Biochemist: The target is a PilZ domain-containing protein from unclassified Acidobacteriota: MVPGKTTSRPATSPSRRLTSRVPTPGDVWVYWRCHGREDVSRVRDMSMGGLFIETSEPKDEGVRARLDFLVQEGQIRADAEVRHASSGIGLGLKFTALSEQDRPKLAALLTRLRAARNSH

The starting binder is an antibody Fv: VH: EVQLVQSGAEVKKPGESLKISCKGSGYTFEDYKIGWVRQMPGKGLEWMGIIDPEDSNTRYSPSFQGQVTISADKSISTAYLQWSSLKASDTAMYYCARNQGFFFRLDFWGQGTLVTVSS VL: DIVMTQSPDSLAVSLGERATINCKSSQSVLHKKANIHFLAWYQQKPGQPPKLLIYWGNFLASGVPDRFSGSGSGTDFTLTISSLQAEDVAVYYCQQSYGDPLTFGQGTKVEIK

Predicted complex (target, then binder):
Amino acid sequence: MVPGKTTSRPATSPSRRLTSRVPTPGDVWVYWRCHGREDVSRVRDMSMGGLFIETSEPKDEGVRARLDFLVQEGQIRADAEVRHASSGIGLGLKFTALSEQDRPKLAALLTRLRAARNSH
Amino acid sequence: EVQLVQSGAEVKKPGESLKISCKGSGYTFEDYKIGWVRQMPGKGLEWMGIIDPEDSNTRYSPSFQGQVTISADKSISTAYLQWSSLKASDTAMYYCARNQGFFFRLDFWGQGTLVTVSS
Amino acid sequence: DIVMTQSPDSLAVSLGERATINCKSSQSVLHKKANIHFLAWYQQKPGQPPKLLIYWGNFLASGVPDRFSGSGSGTDFTLTISSLQAEDVAVYYCQQSYGDPLTFGQGTKVEIK
Repeated sequence: MVPGKTTSRPATSPSRRLTSRVPTPGDVWVYWRCHGREDVSRVRDMSMGGLFIETSEPKDEGVRARLDFLVQEGQIRADAEVRHASSGIGLGLKFTALSEQDRPKLAALLTRLRAARNSH
Repeated sequence: EVQLVQSGAEVKKPGESLKISCKGSGYTFEDYKIGWVRQMPGKGLEWMGIIDPEDSNTRYSPSFQGQVTISADKSISTAYLQWSSLKASDTAMYYCARNQGFFFRLDFWGQGTLVTVSS
Repeated sequence: DIVMTQSPDSLAVSLGERATINCKSSQSVLHKKANIHFLAWYQQKPGQPPKLLIYWGNFLASGVPDRFSGSGSGTDFTLTISSLQAEDVAVYYCQQSYGDPLTFGQGTKVEIK
């Protein structure tokens, strides 16, 4: 379906599984705090390595953000860094810290989201 | 690991000033808001207010607005609660607690500071 | 302000028996889009600070024994201790974080019968 840019390599690498983004079906919301600004935004897509949040807020690449997910898997807290901004659309964030307690819950969330996408 | 350590118990007279402290460790202090909770002797918990140490933005419960001052010094990872003129009715246990964003759940608590105000 | 009302004010329960504490909020504490209830339960043992037990209505906080559970929705919530232990003697508080200011219930004292 999506023409244009693709990776040049077939899937099975740990990097694609761990960093490949899944679209969220609108049921993933995240509280984020960045330079004294805070909001709750919808997550467009995410992976074990990062996420894209929908927001029109101003962007500062390299700035640290704190994340707390509103998901049925329970508390998932993460630190992230703003890696890029799409003006008026949102922010791409890379996770920089995630506790050992919360890592399994993030993995469970991604499993649920991937399962939901595949059932279409 | 995450710890909030409060200053020691205080015995004061009405009209005196007081500033008690809450020092956070085991995390990046300015990443979490600090709330203050009062517990009067034999009573339940009352939320007093909250501060964001990143920019010192402070909000008070209406019951405590103008009665106390909440402040923070992120350079030493410390939040403060202070009175300019104590009353006997300020006799209580005061807790600081770590709080986060819109969720406002208090996931780590200090050990408490007992303030006794009497003649 | 969202008023949190607990019942009973106190209860006495035999060791090993079930204890049930109710909490009612004057308004819904549900974040509808995320389907998350902004309700927490705290335990305060004698002489100690409060400790977070349950968040979002039914999630156990880290290190909390699984004999504790939370349930309910909307405005009516329940904390259950499935088999009371001696160390569970405490006052239990519900707390909403949906509205500003944060508010606590008045507390429920649990004792051994």

Where do they meet?

Structural biologist: On a target sheet carrying Tyr31, Arg33, Arg66, Asp68 and Arg77, and a loop running from Leu70 to Gln75. Binder residues are marked HC or LC, for heavy or light chain, and numbered sequentially along each. Unmarked residues are the target's. All structures and outcomes here come from computation, not experiment.

Biochemist: Would swapping the starting design for HC p.Arg105Lys improve predicted binding?

Structural biologist: No, it's a lateral change, so we keep the original. In CDR-H3, lysine preserves the hydrogen bond to Gln75 and avoids arginine's close approach to the like-charged Arg77. However, it stops packing against Gln75, and HC Phe103 loses Leu70. These effects may cancel.

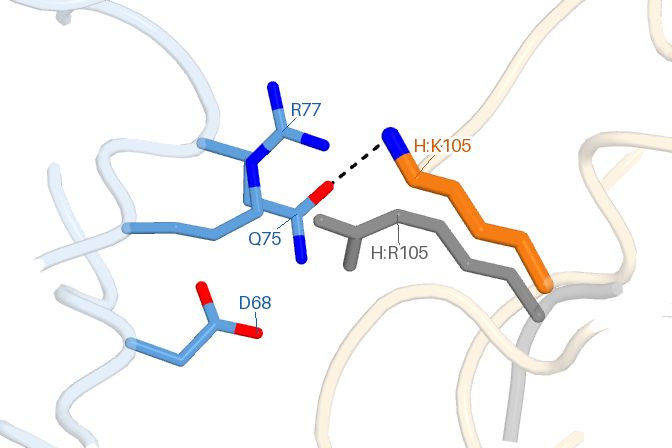
HC p.Arg105Lys near Asp68, Gln75 and Arg77, with the old side chain gray, the new one orange and target residues blue. These views use one predicted model apiece and draw its polar contacts as dashes; some don't hold up in repeat predictions, and the text doesn't count them.

Biochemist: How does HC p.Glu54Gln/p.Phe102Leu with LC p.Tyr55Leu affect affinity?

Structural biologist: Predicted affinity decreases, and we drop the candidate. HC Glu54 only grazed Arg33 and Gly36, but HC Phe102 lay against Tyr31, Asp39 and Val40, and LC Tyr55 hydrogen-bonded to the Gln75 backbone. Leucine cannot make that bond, though without a reliable model of this complex, no single mutation can be blamed.

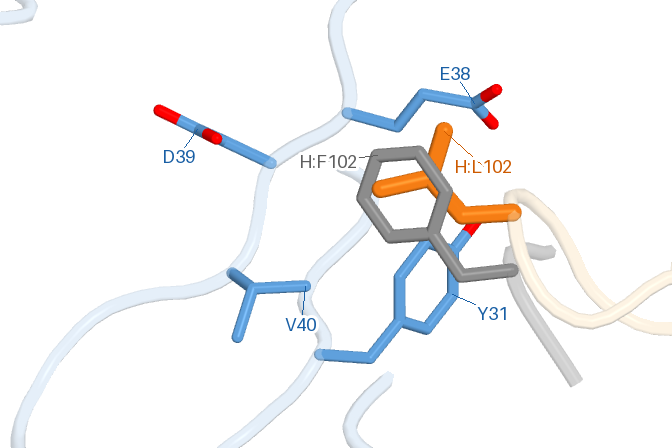
HC p.Phe102Leu with Tyr31, Glu38, Asp39 and Val40.

Biochemist: Does the antibody bind better with HC p.Glu30Gln/p.Asp52Asn/p.Gly101Ala?

Structural biologist: No, it's predicted to bind far worse, and is set aside. HC Glu30 had a backbone hydrogen bond to Arg33, HC Asp52 a salt bridge to it, and HC Gly101 brushed Tyr31 and Glu38. Removing two acids near an arginine could hurt, as could stiffening CDR-H3, but the placement is too uncertain to tell.

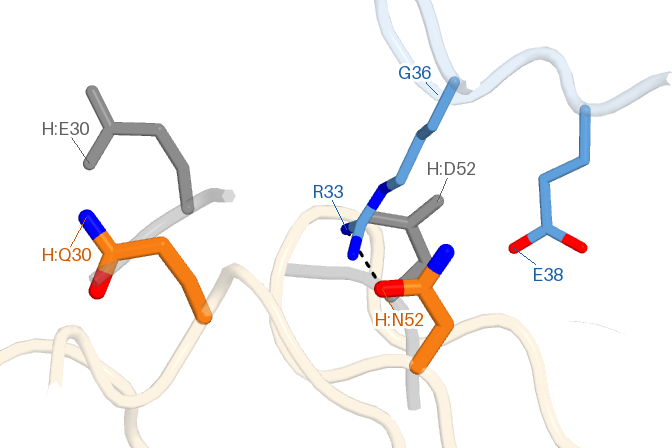
HC p.Glu30Gln/p.Asp52Asn with Arg33, Gly36 and Glu38.

Biochemist: How would you categorise HC p.Asp52Met alone?

Structural biologist: Affinity-enhancing in the prediction, so it becomes the working design. Methionine trades the salt bridge for packing against Arg33, and HC Asp55, also in CDR-H2, takes over the charge pairing. Arginine offers both a hydrocarbon stem and a charged tip. Engaging both may outweigh the backbone hydrogen bonds that HC Glu30 and HC Asp31 lose with it.

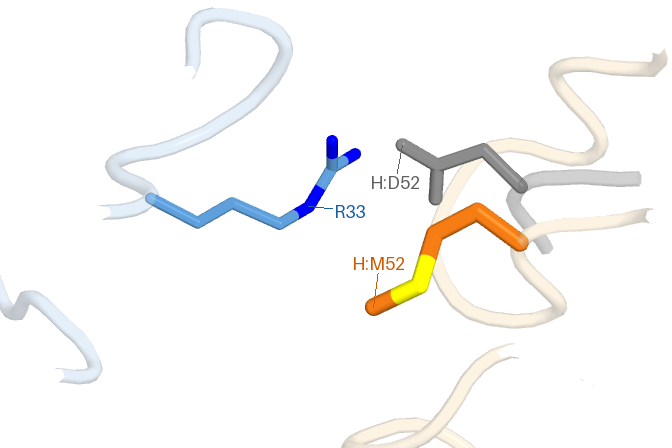
HC p.Asp52Met beside Arg33.

Biochemist: With LC p.His31Phe, is binding tightened or loosened?

Structural biologist: Tightened, by the look of the model, and we carry it forward. The CDR-L1 histidine had no consistent contact, whereas phenylalanine rests on Val40 and Leu70, plausibly shielding these nonpolar side chains from water. Elsewhere, HC Asp31 gains a salt bridge to Arg66, while HC Phe103 loses Tyr31.

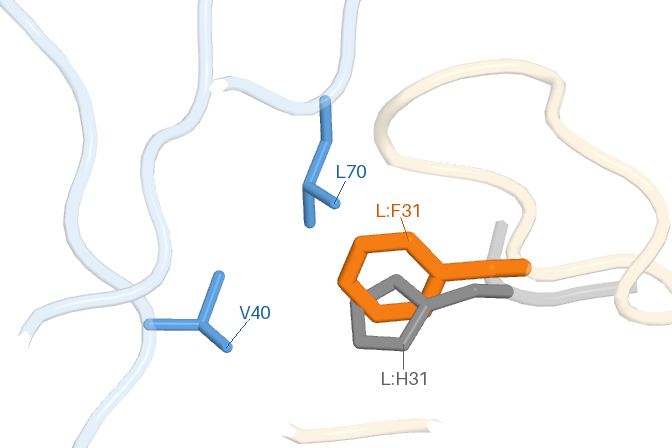
LC p.His31Phe with Val40 and Leu70.

Biochemist: What affinity change is expected for HC p.Tyr32Asp/p.Phe102Leu/p.Arg105Leu?

Structural biologist: An increase, and all three join the working design. HC Asp32 replaces tyrosine's hydrogen bond and packing at Arg66 with a salt bridge, while HC Asp31 loses its own bridge there. Where HC Phe102 touched Tyr31 and Val40, leucine lies along Tyr31, Trp32, Arg33 and Asp68, with a backbone hydrogen bond to Asp68. HC Leu105 gives up the bond to Gln75.

The credit can't be divided. HC p.Phe102Leu also appeared in an earlier losing candidate, so the accompanying mutations evidently matter.

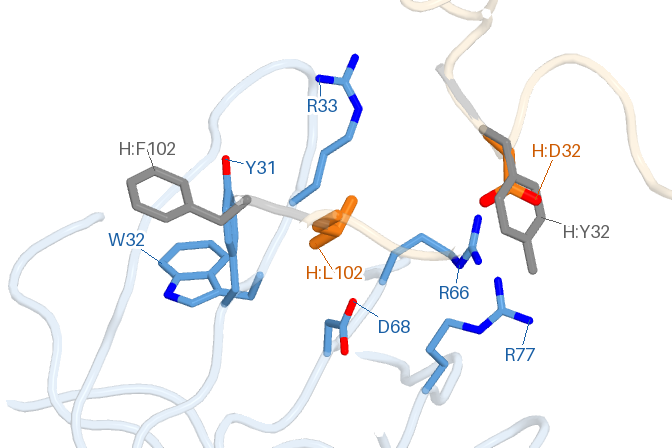
HC p.Tyr32Asp/p.Phe102Leu with Tyr31, Trp32, Arg33, Arg66, Asp68 and Arg77, the old binder overlaid on the new pose.

Biochemist: Would HC p.Leu102Ile/p.Phe103Asp/p.Leu105Pro improve on the working design?

Structural biologist: No, it's a predicted setback, and we leave it. The antibody shifts, and none of the three new residues holds a lasting contact. HC Phe103 had covered Tyr31, Asp68 and Leu70, so aspartate brings charge to a largely nonpolar patch beside another acid. Isoleucine's branching or proline's rigidity could also distort the loop.

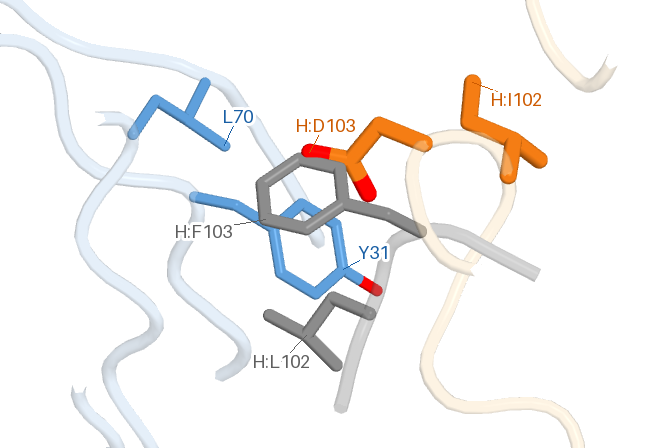
HC p.Leu102Ile/p.Phe103Asp with Tyr31 and Leu70, the old binder overlaid on the new pose.

Biochemist: What is the effect of LC p.Tyr55Arg?

Structural biologist: Predicted affinity decreases sharply, so tyrosine stays. Arginine at this framework position still leans on Gln75 but loses the hydrogen bond to its backbone. Across the interface, HC Glu54 and HC Asp55 lose salt bridges to Arg33. The tyrosine may therefore help orient the whole antibody.

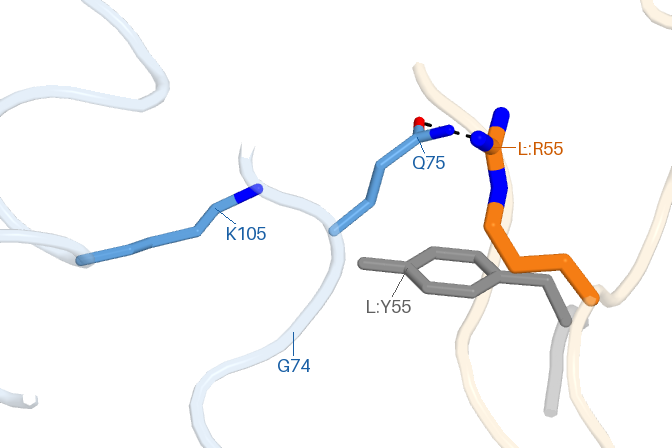
LC p.Tyr55Arg with Gly74, Gln75 and Lys105.

Biochemist: Is binding better with LC p.Ile36Thr?

Structural biologist: No, worse in the model, so we retain isoleucine. It sits against Leu70, which the smaller, more polar threonine scarcely reaches. That probably weakens the hydrophobic cluster CDR-L1 builds around this leucine.

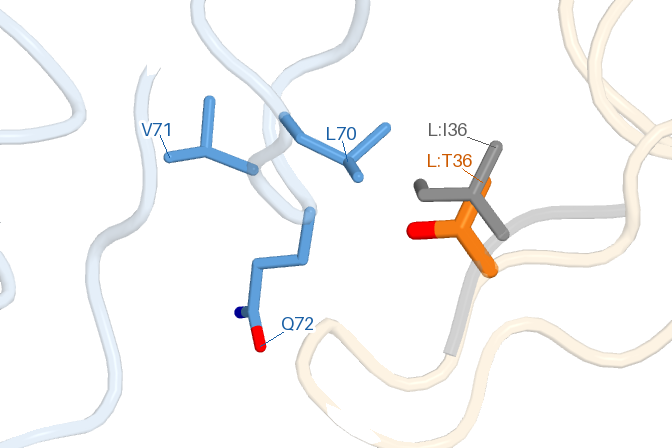
LC p.Ile36Thr with Leu70, Val71 and Gln72.

Biochemist: Which category does LC p.Trp56Leu fall into?

Structural biologist: Strongly affinity-reducing, by prediction, and it's discarded. The CDR-L2 tryptophan spans Leu70, Gly74 and Gln75. No dependable complex emerges with leucine, so I can only infer that it is too small to cover that loop.

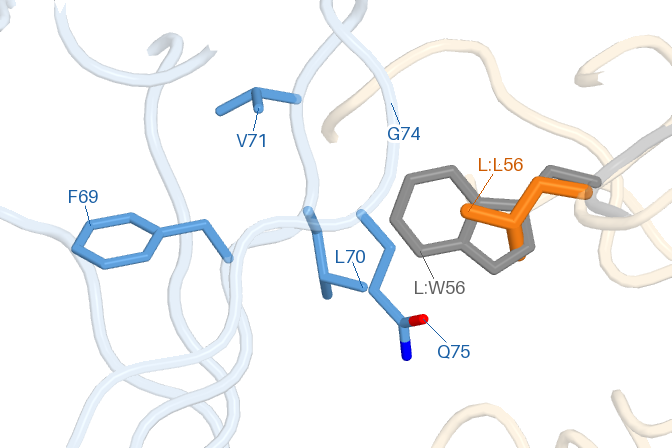
LC p.Trp56Leu overlaid on the earlier design's pose, with Phe69, Leu70, Val71, Gly74 and Gln75.

Biochemist: Does LC p.Lys33Val tighten or loosen binding?

Structural biologist: The prediction is looser, so lysine remains. Both residues contact Trp29, and HC Asp31 even gains packing against Arg66, so the contacts don't explain the loss. Lysine's long, cationic side chain might suit the aromatic ring better.

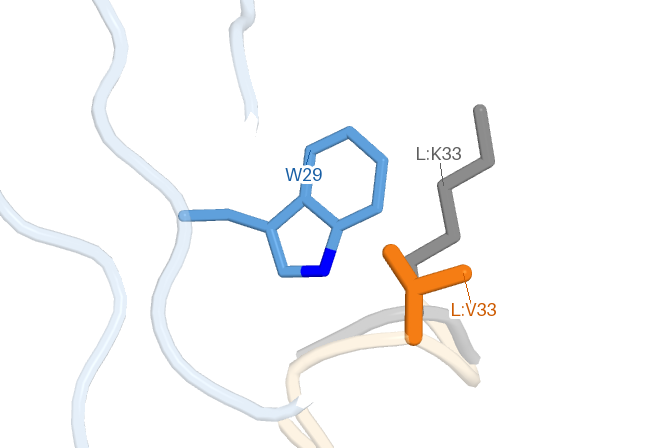
LC p.Lys33Val beside Trp29.

Biochemist: What do you expect from LC p.Trp56Tyr?

Structural biologist: A large decrease in predicted affinity, so we keep tryptophan. Tyrosine only skims Asp68, Phe69 and Leu70, leaving Gly74 and Gln75. HC Leu102 and HC Asp55 also let go of Arg33. Together with the leucine result, this suggests the loop needs tryptophan's broad double ring, and that neither hydrophobicity nor aromaticity alone suffices.

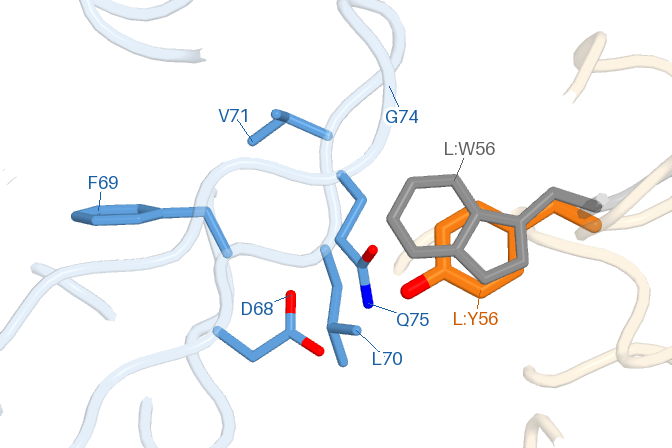
LC p.Trp56Tyr with Asp68, Phe69, Leu70, Val71, Gly74 and Gln75.

Biochemist: Would switching to HC p.Phe103Leu improve our hit?

Structural biologist: Yes, it's a predicted improvement and our new working design. Leucine keeps the contacts with Tyr31, Asp68 and Leu70 and adds a backbone hydrogen bond to Asp68. A less bulky side chain may let CDR-H3 settle closer to the strand while staying nonpolar, unlike the earlier aspartate.

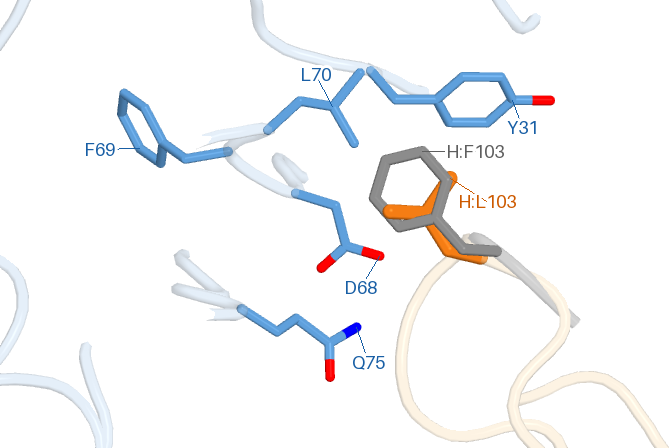
HC p.Phe103Leu with Tyr31, Asp68, Phe69, Leu70 and Gln75.

Biochemist: How do you evaluate HC p.Leu102Lys?

Structural biologist: Computed affinity falls steeply, and we don't take it. Leucine was nestled among Tyr31, Trp32, Arg33, Arg66, Leu67 and Asp68. Lysine finds no stable contact, the antibody moves, and CDR-H2 loses its grip on Arg33. Burying a positive charge between two arginines is probably too costly.

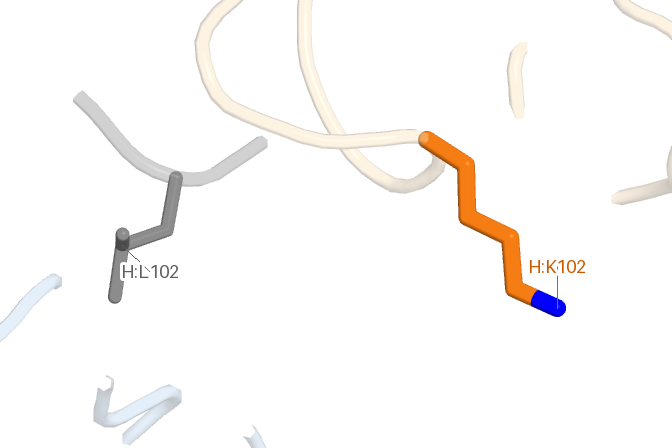
HC p.Leu102Lys, the old binder overlaid on the new pose, with no target residue near enough to draw.

Biochemist: Does HC p.Asp31Pro give better binding?

Structural biologist: No, it's modelled as worse, so aspartate stays. It forms a salt bridge with Arg64 and a backbone hydrogen bond to Arg66. Proline merely rests against Arg66, and HC Glu54 loses its bridge to Arg33. Both the missing charge and a constrained CDR-H1 backbone could contribute.

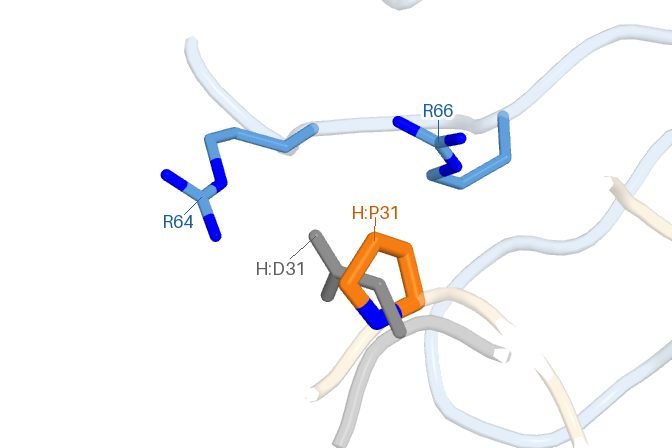
HC p.Asp31Pro with Arg64 and Arg66.

Biochemist: Which design comes out best overall?

Structural biologist: The one combining HC p.Tyr32Asp/p.Asp52Met/p.Phe102Leu/p.Phe103Leu/p.Arg105Leu with LC p.His31Phe. It is predicted to bind far better than the start, with a confidently modelled interface.

Its sequence is: VH: EVQLVQSGAEVKKPGESLKISCKGSGYTFEDDKIGWVRQMPGKGLEWMGIIMPEDSNTRYSPSFQGQVTISADKSISTAYLQWSSLKASDTAMYYCARNQGLLFLLDFWGQGTLVTVSS VL: DIVMTQSPDSLAVSLGERATINCKSSQSVLFKKANIHFLAWYQQKPGQPPKLLIYWGNFLASGVPDRFSGSGSGTDFTLTISSLQAEDVAVYYCQQSYGDPLTFGQGTKVEIK

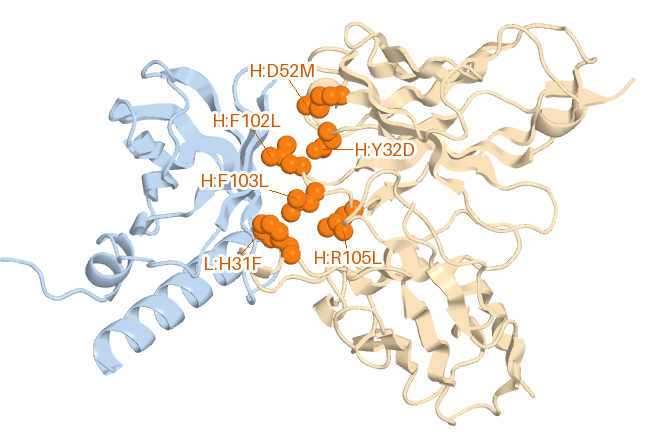
The final complex, with the target pale blue, the binder pale orange and side chains that differ from the start as orange spheres.

Biochemist: What does this target want from a binder?

Structural biologist: The predictions favor a nonpolar centre with charge pairs around it. Leucines at HC 102 and HC 103 cover Tyr31 and its neighbours, making backbone hydrogen bonds to Asp68. LC Phe31, LC Ile36 and LC Phe38 surround Leu70, and LC Lys33 meets Trp29. The loop through Gln75 favors the broad ring of LC Trp56 and the hydrogen bond from LC Tyr55.

Around that centre, Arg33 takes packing from HC Met52 and salt bridges from HC Glu54 and HC Asp55. HC Asp31 pairs with Arg64, and HC Lys33 with Glu38.

The predictions disfavor charge at the CDR-H3 tip, smaller residues at LC 33, LC 36 or LC 56, arginine at LC 55 and proline at HC 31.